# Reshaping a nanobody against GTP cyclohydrolase-2

The target is bacterial GTP cyclohydrolase-2, an enzyme of riboflavin biosynthesis.

Target sequence: MSSVKLTGSARLPTAWGDFTIYGFAEAPDKEHVALVMGQPDQAEAPLVRVHSECLTGDALFSQRCDCGPQLEAAMQRIGEAGTGVIIYLRQEGRGIGLLNKIRAYGLQDREGADTVEANEALGFAPDARDYGVAADMLRILGVLSFRLLTNNPEKVAGLEQAGLQVLARLPILAGRNPHNHAYLETKAAKFGHQLKAE

Starting nanobody: QVQLVESGGGSVQPGGSLRLSCVVSGYIFGIDIMGWFRQVPGKGLEWVSGIERYGGYTYYADSVKGRFTISQDNAKNTVYLQMNSLKPEDTAMYYCAAFQINEDPSKDKDYWGKGTQVTVSS

Modelled complex:
């Protein structure tokens, strides 16, 4: 039996084009959505992004992570392609919740210096249930074979273990559109600093 | 141990063209993005163009869009920057770069060449 049930759909016009938003119920009080453009169930190799909710990045414009810019880049890339799917899993903090994520940020602020541990505490690696939920949503949408927008090869393996075919892994860069160059600008700043130190 | 070697720099008059090349050697299987950056005299380093190694998707800074074209020949492990309609403000040291992207940006691997000089003057 599928771990999710399709509950409804509506138009979602955006700056990157017209999506259809589909609602999915995983369990009592656990909801997810998919954004769909075009006919990805009929496309040979549609683009797919599996995105875990990050309220601070996605809706509140935080600069503490790349979540919001990565979502924007995925929407733009799908808009340019004319077809694709964003699986948006509403499991902030991977079930530990937004409030515990805020506590982790507060600990980092008080300790001052451990940005690597902070990034790890924010749940960058999804567990096996997230792959299963995403796979079930994609099956319901009829999207069984696709190119995956991710910087994490473990997501490729997880979706394949769930029975889907990932035809390619494509990187996702924050700031990929012509108006958002953040990734490349950061690389320029870092290397420019190294050149001046000589 | 990825190594990047640029070539093709030189002097050219305004309105002219140059083609930069960057040959990549060493362990190349993890490289996701190749790109070109430049150090303009009196300014900081700025990015110019990028290309996805697999899939061919390209990026351009606004200042060069329409004039510069990035391309690649994966059989030769080479990335090119075709620079047309060159202007004096394009005068810079041009660097080739390669990036191995990680979900945690602090774990990215960045590789840089030593640069090739481009001078645009009458």
């Amino acid at each position: 039996m599928s771990s999710v049930k399709l509950t409804g759909s509506a138009r979602l016009p955006t700056a990157w084009g017209d999506f259809t938003i589909y609602g999915f119920a995983e369990a009592p009080d656990k909801e997810h959505v998919a954004l769909v453009m075009g006919q990805p169930d009929q496309a040979e190799a549609p683009l797919v992004r599996v995105h875990s909710e990050c309220l601070t990045g996605d809706a509140l414009f935080s600069q503490r992570c790349d979540c919001g810019p990565q979502l924007e880049a995925a929407m733009q890339r799908i808009g340019e392609a004319g077809t694709g799917v964003i699986i948006y899993l509403r499991q902030e903090g991977r079930g530990i919740g937004l409030l515990n994520k805020i506590r982790a940020y507060g600990l980092q602020d008080r300790e001052g210096a451990d940005t690597v541990e902070a990034n790890e505490a924010l749940g960058f690696a999804p567990d096996a249930r997230d792959y299963g939920v995403a796979a079930d949503m994609l099956r319901i949408l009829g999207v069984l074979s696709f190119r995956l927008l991710t910087n994490n090869p473990e997501k490729v393996a997880g979706l394949e273990q769930a029975g889907l075919q990932v035809l390619a892994r494509l990187p996702i860069l924050a700031g990929r559109n012509p108006h958002n160059h953040a990734y490349l600008e950061t690389k320029a700043a870092k290397f420019g600093h190294q050149l001046k130190a000589e | 141990q990825v190594q990047l070697v640029e070539s093709g720099g030189g002097s050219v008059q305004p309105g002219g063209s140059l083609r930069l090349s960057c040959v990549v050697s060493g362990y190349i299987f993890g490289i996701d993005i190749m790109g070109w950056f430049r150090q303009v005299p009196g300014k900081g380093l700025e990015w110019v163009s990028g290309i996805e190694r697999y899939g061919g998707y390209t990026y351009y800074a606004d200042s060069v869009k329409g004039r510069f074209t990035i391309s690649q020949d994966n059989a030769k492990n080479t990335v090119y920057l075709q620079m047309n309609s060159l202007k004096p403000e394009d005068t810079a040291m041009y660097y080739c770069a390669a990036f191995q992207i990680n979900e945690d940006p602090s774990k990215d691997k960045d590789y840089w060449g030593k640069g090739t000089q481009v001078t645009v003057s009458s």

The site on the target includes a helical stretch bearing Y183, L184, K187 and F191, a strand and loop running through R169, L170, P171 and L173, the loop residues N151 and N152, and the helical residues R77 and E80. Numbering is sequential along each chain and follows no antibody scheme.

Every structure here is predicted, and every binding outcome is computed from those structures, not measured. Each variant makes its replacements in the parent sequence, the best nanobody so far.

## 1. F99W and I101Y

In the binder's CDR3, F99 rests on target K187, and I101 on target N151, L173 and Y183. Do F99W and I101Y leave binding better or worse?

Worse, by prediction. No reliable pose emerges. The larger rings may crowd the interface, but neither can be blamed alone.

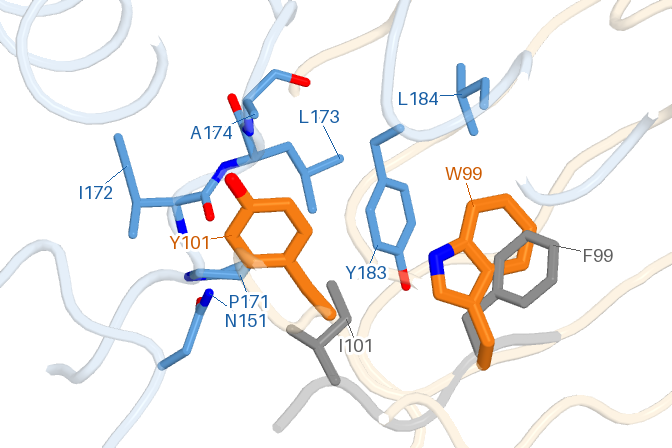
I101Y and F99W overlaid on the parent pose near target N151, L173 and Y183, with old side chains gray, new ones orange and target residues blue. These views use one predicted model apiece and draw its polar contacts as dashes; a bond that most other predictions lack is treated as absent in the text.

## 2. D32W and D108Y

Binder D32, in CDR1, forms a salt bridge with target R169 and touches P171. Binder D108, in CDR3, pairs with target K187 and hydrogen-bonds to Y183. Does the nanobody bind better with D32W and D108Y?

No, it is predicted to bind worse, and its placement is uncertain. Losing the acids that face these positive charges is a plausible cause.

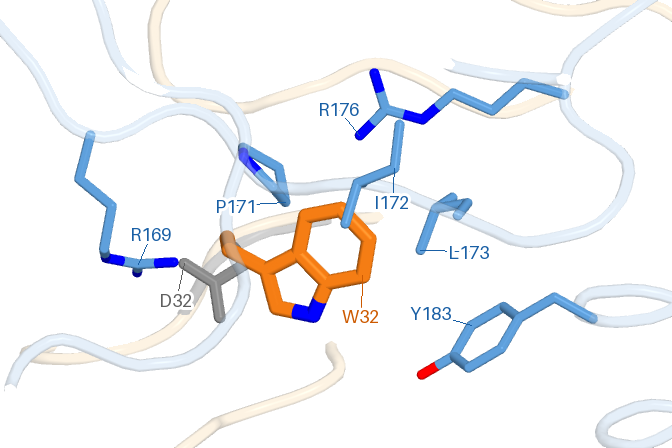
D32W overlaid on the parent pose near target R169, P171 and L173.

## 3. N102G and K109P

In CDR3, N102 only grazes target N151, and K109 has no lasting target contact. Would a variant with N102G and K109P lose its grip?

Yes, its predicted grip loosens greatly, with no dependable pose. The old contacts do not explain this, though flexible glycine and rigid proline could each alter the loop's shape.

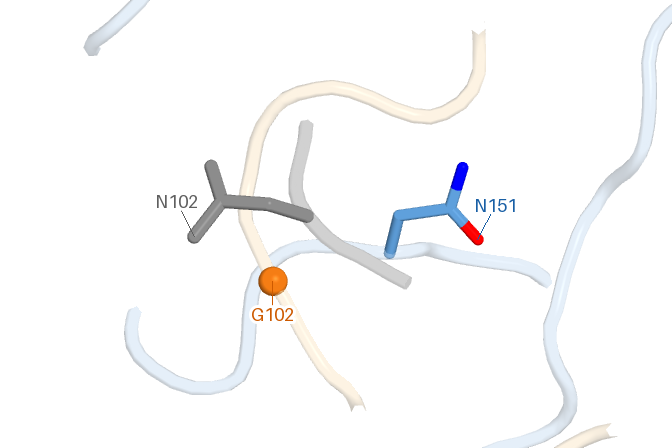
N102G overlaid on the parent pose beside target N151.

## 4. D32H and E103V

Binder D32 pairs with target R169, while E103 in CDR3 lies against target N152 and hydrogen-bonds to it. Do D32H and E103V strengthen or weaken the complex?

They are predicted to weaken it, leaving its arrangement unresolved. Histidine lacks the negative charge and valine's side chain cannot hydrogen-bond, so either could be responsible.

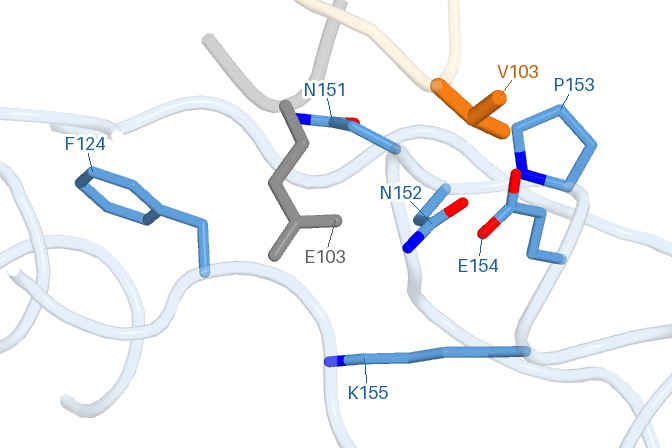
E103V overlaid on the parent pose near target N151, N152 and P153.

## 5. I101Y and K107R

Binder I101 sits among target N151, L173 and Y183, whereas K107 in CDR3 has no consistent partner. Would I101Y and K107R hurt how the binder sticks?

Yes, they are predicted to hurt, and no clear pose forms. This second setback involving I101Y suggests limited room for a ring, although the replacement is not isolated.

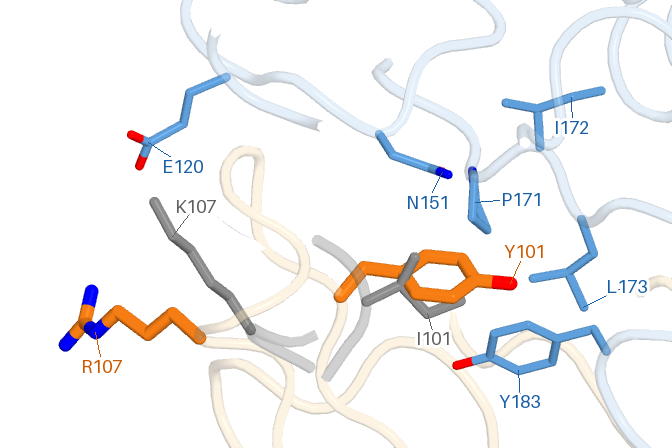
I101Y and K107R overlaid on the parent pose with target E120, N151, L173 and Y183.

## 6. D108E

Binder D108 engages target Y183 and K187. Is the D108E variant predicted to be the better binder?

Yes, and D108E enters the parent sequence. E108 keeps the salt bridge to target K187, though not the Y183 hydrogen bond in this model. Binder E103 gains a backbone-to-backbone hydrogen bond with target N151, while binder Y59 leaves target R176. The longer acid may let CDR3 settle without giving up its charge pair.

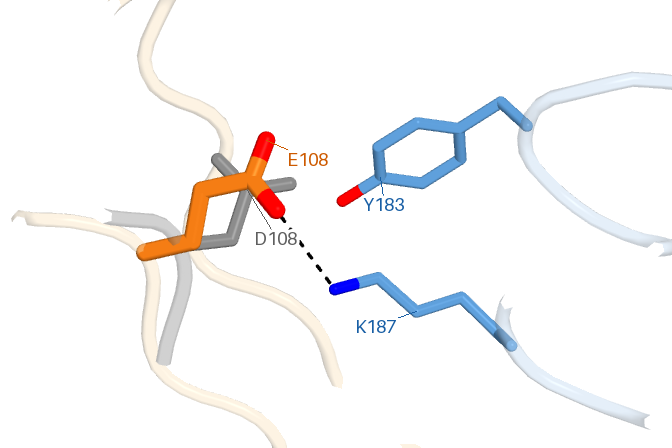
D108E beside target Y183 and K187.

## 7. I33V and E103L

In CDR1, I33 now touches target P171, while binder E103 hydrogen-bonds to target N152 and the N151 backbone. Is binding better or worse with I33V and E103L?

Far worse in the prediction, which yields no trustworthy pose. Leucine may suit the asparagines poorly, and the shorter valine may lose nonpolar contact.

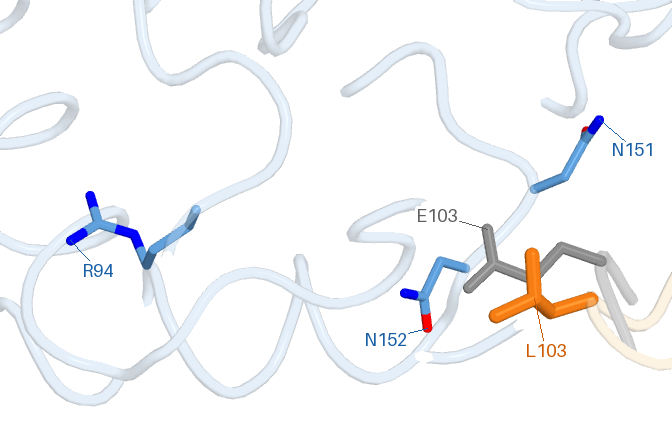
E103L near target R94, N151 and N152.

## 8. E52D and N102T

In CDR2, E52 forms a salt bridge with target R77 and leans on P171. Binder N102 skims target N151 and P153. Do E52D and N102T improve binding?

No, predicted binding is much worse, with the nanobody's position in doubt. Aspartate may be too short to reach the arginine, or branched threonine may distort CDR3.

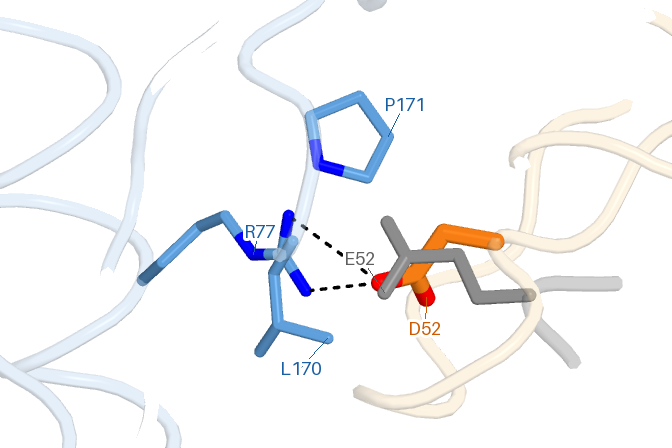
E52D near target R77, L170 and P171.

## 9. I101D

Binder I101 now nestles against target N151, P171 and Y183. Would I101D loosen the grip?

Yes, the grip is expected to loosen. D101 still touches target N151 and gains a salt bridge with R176, but the pose shifts. Binder F29 meets target N152, P153 and R169, while binder I33 and E52 leave target P171 and the pairing with target R77 breaks. The new contacts apparently do not repay those lost.

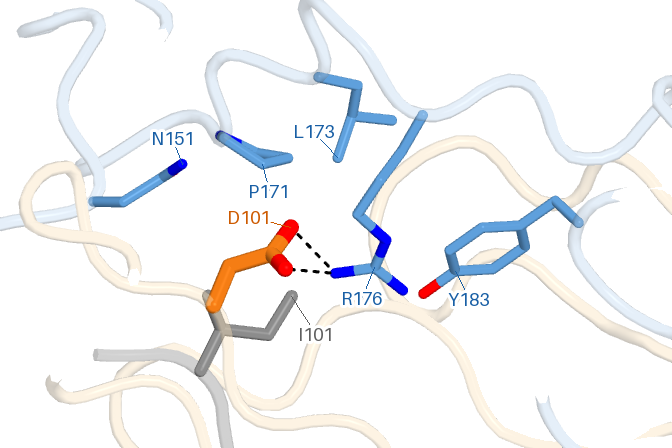
I101D among target N151, P171, R176 and Y183.

## 10. E52G and N102V

Binder E52 contacts target R77 and P171, and binder N102 lies at the fringe of target N151 and P153. Do E52G and N102V make the complex stronger or weaker?

Much weaker, as computed, and without a settled pose. Glycine has no side chain to offer the arginine, and valine may also disturb CDR3.

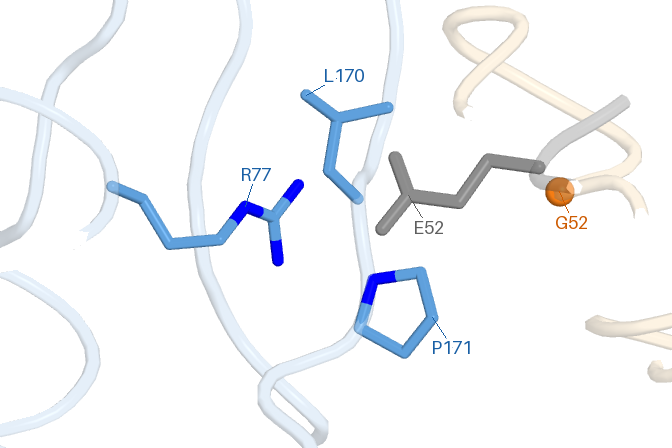
E52G near target R77, L170 and P171.

## 11. D32I and Y59K

Binder D32 meets target R169 and P171, and Y59 in CDR2 covers target L173. Would D32I and Y59K hurt binding?

Yes, they are predicted to hurt badly, and no convincing pose remains. Both look like chemical mismatches: a nonpolar group faces an arginine, and a charge faces a leucine.

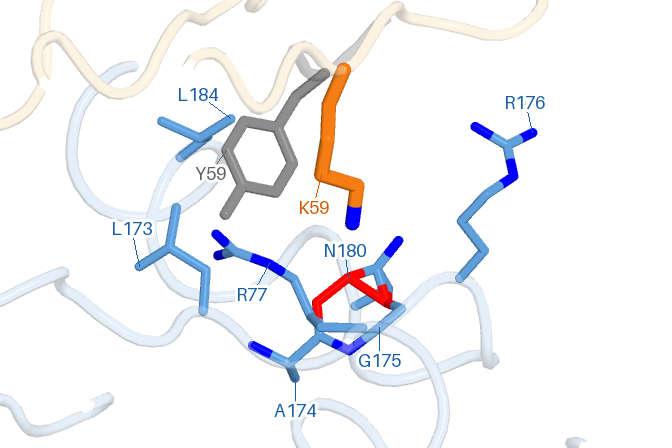
Y59K overlaid on the parent pose near target L173, R176 and L184.

## 12. Q100E and E103D

In CDR3, Q100 brushes target Y183, and E103 bonds with target N151 and N152. Is a variant with Q100E and E103D predicted to bind better?

Yes, it is predicted better, and both replacements carry forward. E100 has no stable target contact. D103 hydrogen-bonds to target Q70 and N151 and rests against the latter, while binder I101 leaves target P171. The shorter acid may fit this polar patch well, but an indirect contribution from E100 is also possible.

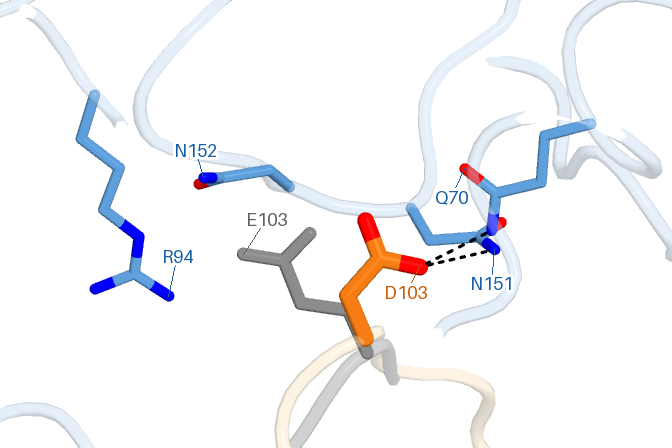
E103D near target Q70, R94, N151 and N152.

## 13. D32Q and E52Y

Binder D32 and E52 pair with target R169 and R77 respectively, and both touch P171. Do D32Q and E52Y leave binding better or worse than in the parent sequence?

Far worse, by prediction, with no reliable placement. Neutral side chains cannot maintain those salt bridges, which probably matters.

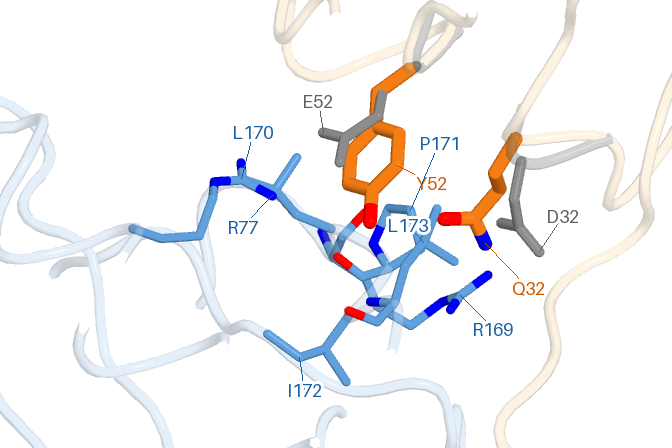
E52Y and D32Q overlaid on the parent pose near target R77, R169 and P171.

## 14. E52K and Y59F

Binder E52 faces target R77, and binder Y59 now lies against target L173 and H181. Does the nanobody bind better with E52K and Y59F?

No, modelled binding is far worse and the pose is unclear. Lysine likely repels the arginine, though losing the tyrosine hydroxyl could contribute.

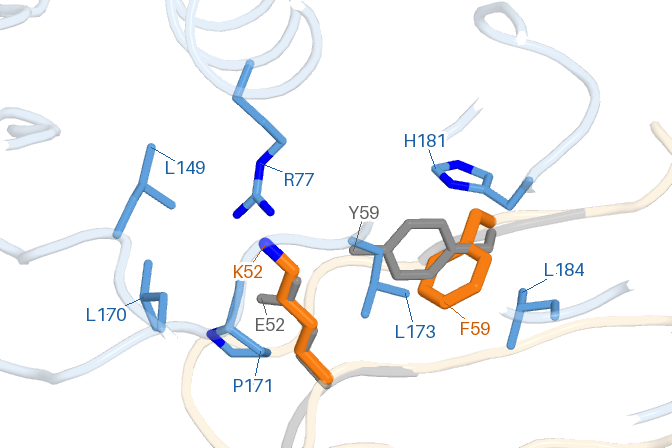
Y59F and E52K overlaid on the parent pose near target R77, L173 and H181.

## 15. D32E and Y59S

Binder D32 contacts target R169 and P171, and binder Y59 contacts target L173 and H181. Would D32E and Y59S cost the binder grip?

Yes, its predicted grip loosens sharply. E32 keeps the old contacts and adds target L173, while S59 touches target P178 and hydrogen-bonds to its backbone. The nanobody shifts, bringing its F29 onto target N152, P153 and R169, but taking its I33 off target P171 and L173 and its L45 off target G192. Either the missing ring or the longer acid could drive the move.

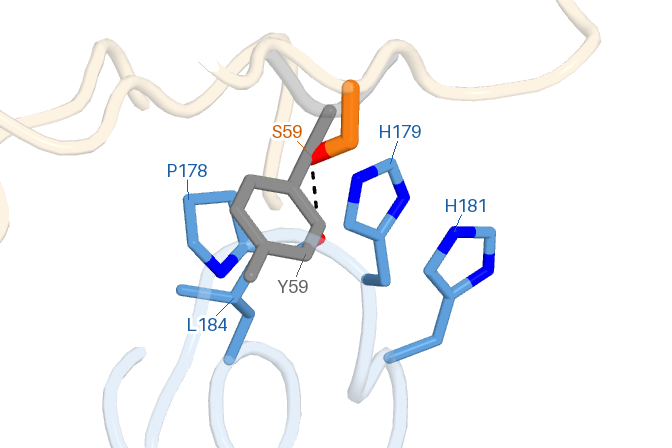
Y59S near target P178, H181 and L184, with the parent overlaid on the variant's pose.

## 16. E52W

Binder E52 bridges to target R77 and rests on P171. Does E52W alone strengthen or weaken the complex?

It greatly weakens the predicted complex. W52 lies against target P171 and L173, with no salt bridge. Binder I33 and F99 gain target Y183, but I33 loses target P171 and binder Y59 loses target L173. Nonpolar bulk seems a poor substitute for the charge pair.

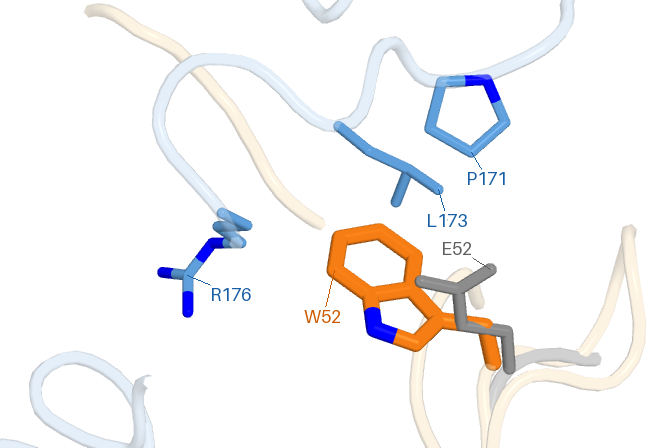
E52W near target P171, L173 and R176, with the parent overlaid on the variant's pose.

## 17. Y54V and D103H

In CDR2, Y54 hardly reaches target L170, while binder D103 hydrogen-bonds to target Q70 and N151. Would Y54V and D103H hurt how the binder sticks?

No, they are predicted to help, and both join the parent sequence. V54 settles against target L170. H103 lies along target N151 and N152, with a backbone-to-backbone hydrogen bond to the first and a hydrogen bond to the second. Binder Y57 and E108 also gain packing against target E80 and Y183 respectively. A closer nonpolar fit, a better polar fit or both may explain the gain.

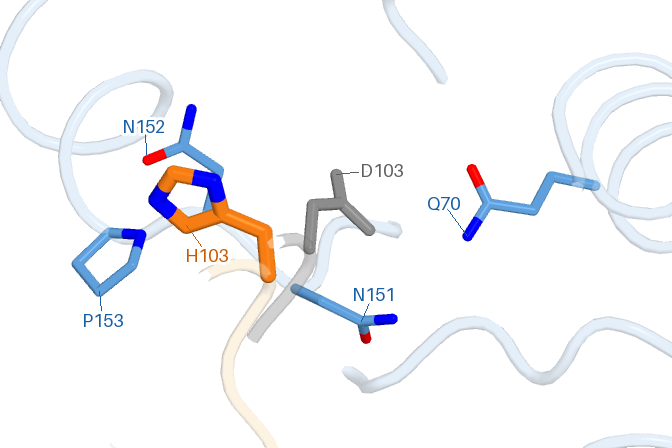
D103H near target Q70, N151, N152 and P153.

## 18. I101P and H103E

Binder I101 touches target N151 and Y183, and binder H103 engages target N151 and N152. Is the variant with I101P and H103E predicted to be the better binder?

No, it is predicted worse. P101 keeps the same neighbors. E103 retains the hydrogen bond to target N152 and adds a salt bridge with K155, but lacks the backbone bond to N151. Binder E108 loses target Y183, and binder Y57 loses its packing against target E80. Proline may reshape CDR3, though its effect cannot be separated from that of H103E.

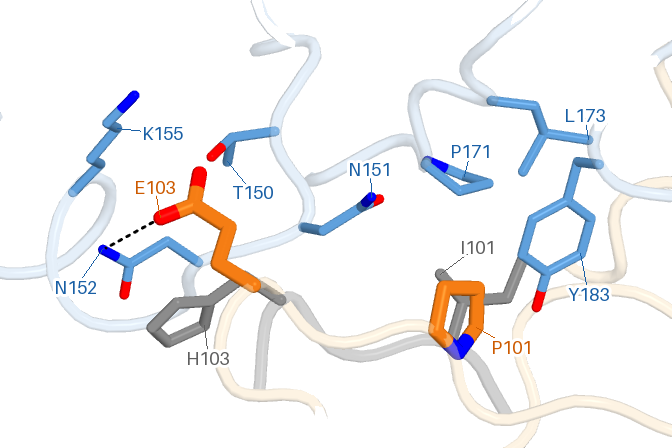
H103E and I101P near target N151, N152, K155 and Y183.

## What does this target want from a binder?

The best design is variant 17, which differs from the start by Y54V, Q100E, E103H and D108E. Its predicted binding is far better than the starting nanobody's, and its interface is modelled with moderate confidence.

Its sequence: QVQLVESGGGSVQPGGSLRLSCVVSGYIFGIDIMGWFRQVPGKGLEWVSGIERVGGYTYYADSVKGRFTISQDNAKNTVYLQMNSLKPEDTAMYYCAAFEINHDPSKEKDYWGKGTQVTVSS

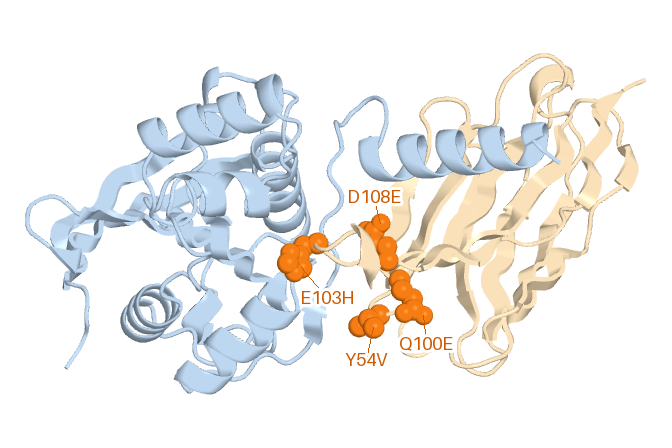
The whole final complex, with the target pale blue, the binder pale orange and side chains that differ from the start as orange spheres.

The predictions favor acids facing the target's basic residues: binder D32 at target R169, binder E52 at target R77, and binder E108 and D110 at target K187. Single replacements support glutamate over tryptophan at 52 and over aspartate at 108. Every variant altering D32 fares worse, though always with a second replacement.

They also favor keeping the binder's nonpolar contacts, with I33 on target P171 and L173, Y59 on target L173, and I101 on target Y183. Valine at 54 and a polar side chain at 103, facing target N151 and N152, appear to suit, although that evidence comes from paired replacements. Position 103 need not be acidic.

Binder framework residues F37, L45, W47, Y95 and W112, together with F99, cover the target from H181 to L195, while binder Y57 meets target R77 and E80. The case for keeping these aromatic and aliphatic side chains rests mainly on their modelled contacts.

The predictions argue against removing or reversing the interface's salt-bridging charges, placing tyrosine, aspartate or proline at 101, or putting an aliphatic residue at 103. They also suggest caution at binder N102, whose variants, all paired, fare far worse despite its faint contact. A new salt bridge is no guarantee of better predicted binding when existing contacts are lost along the way.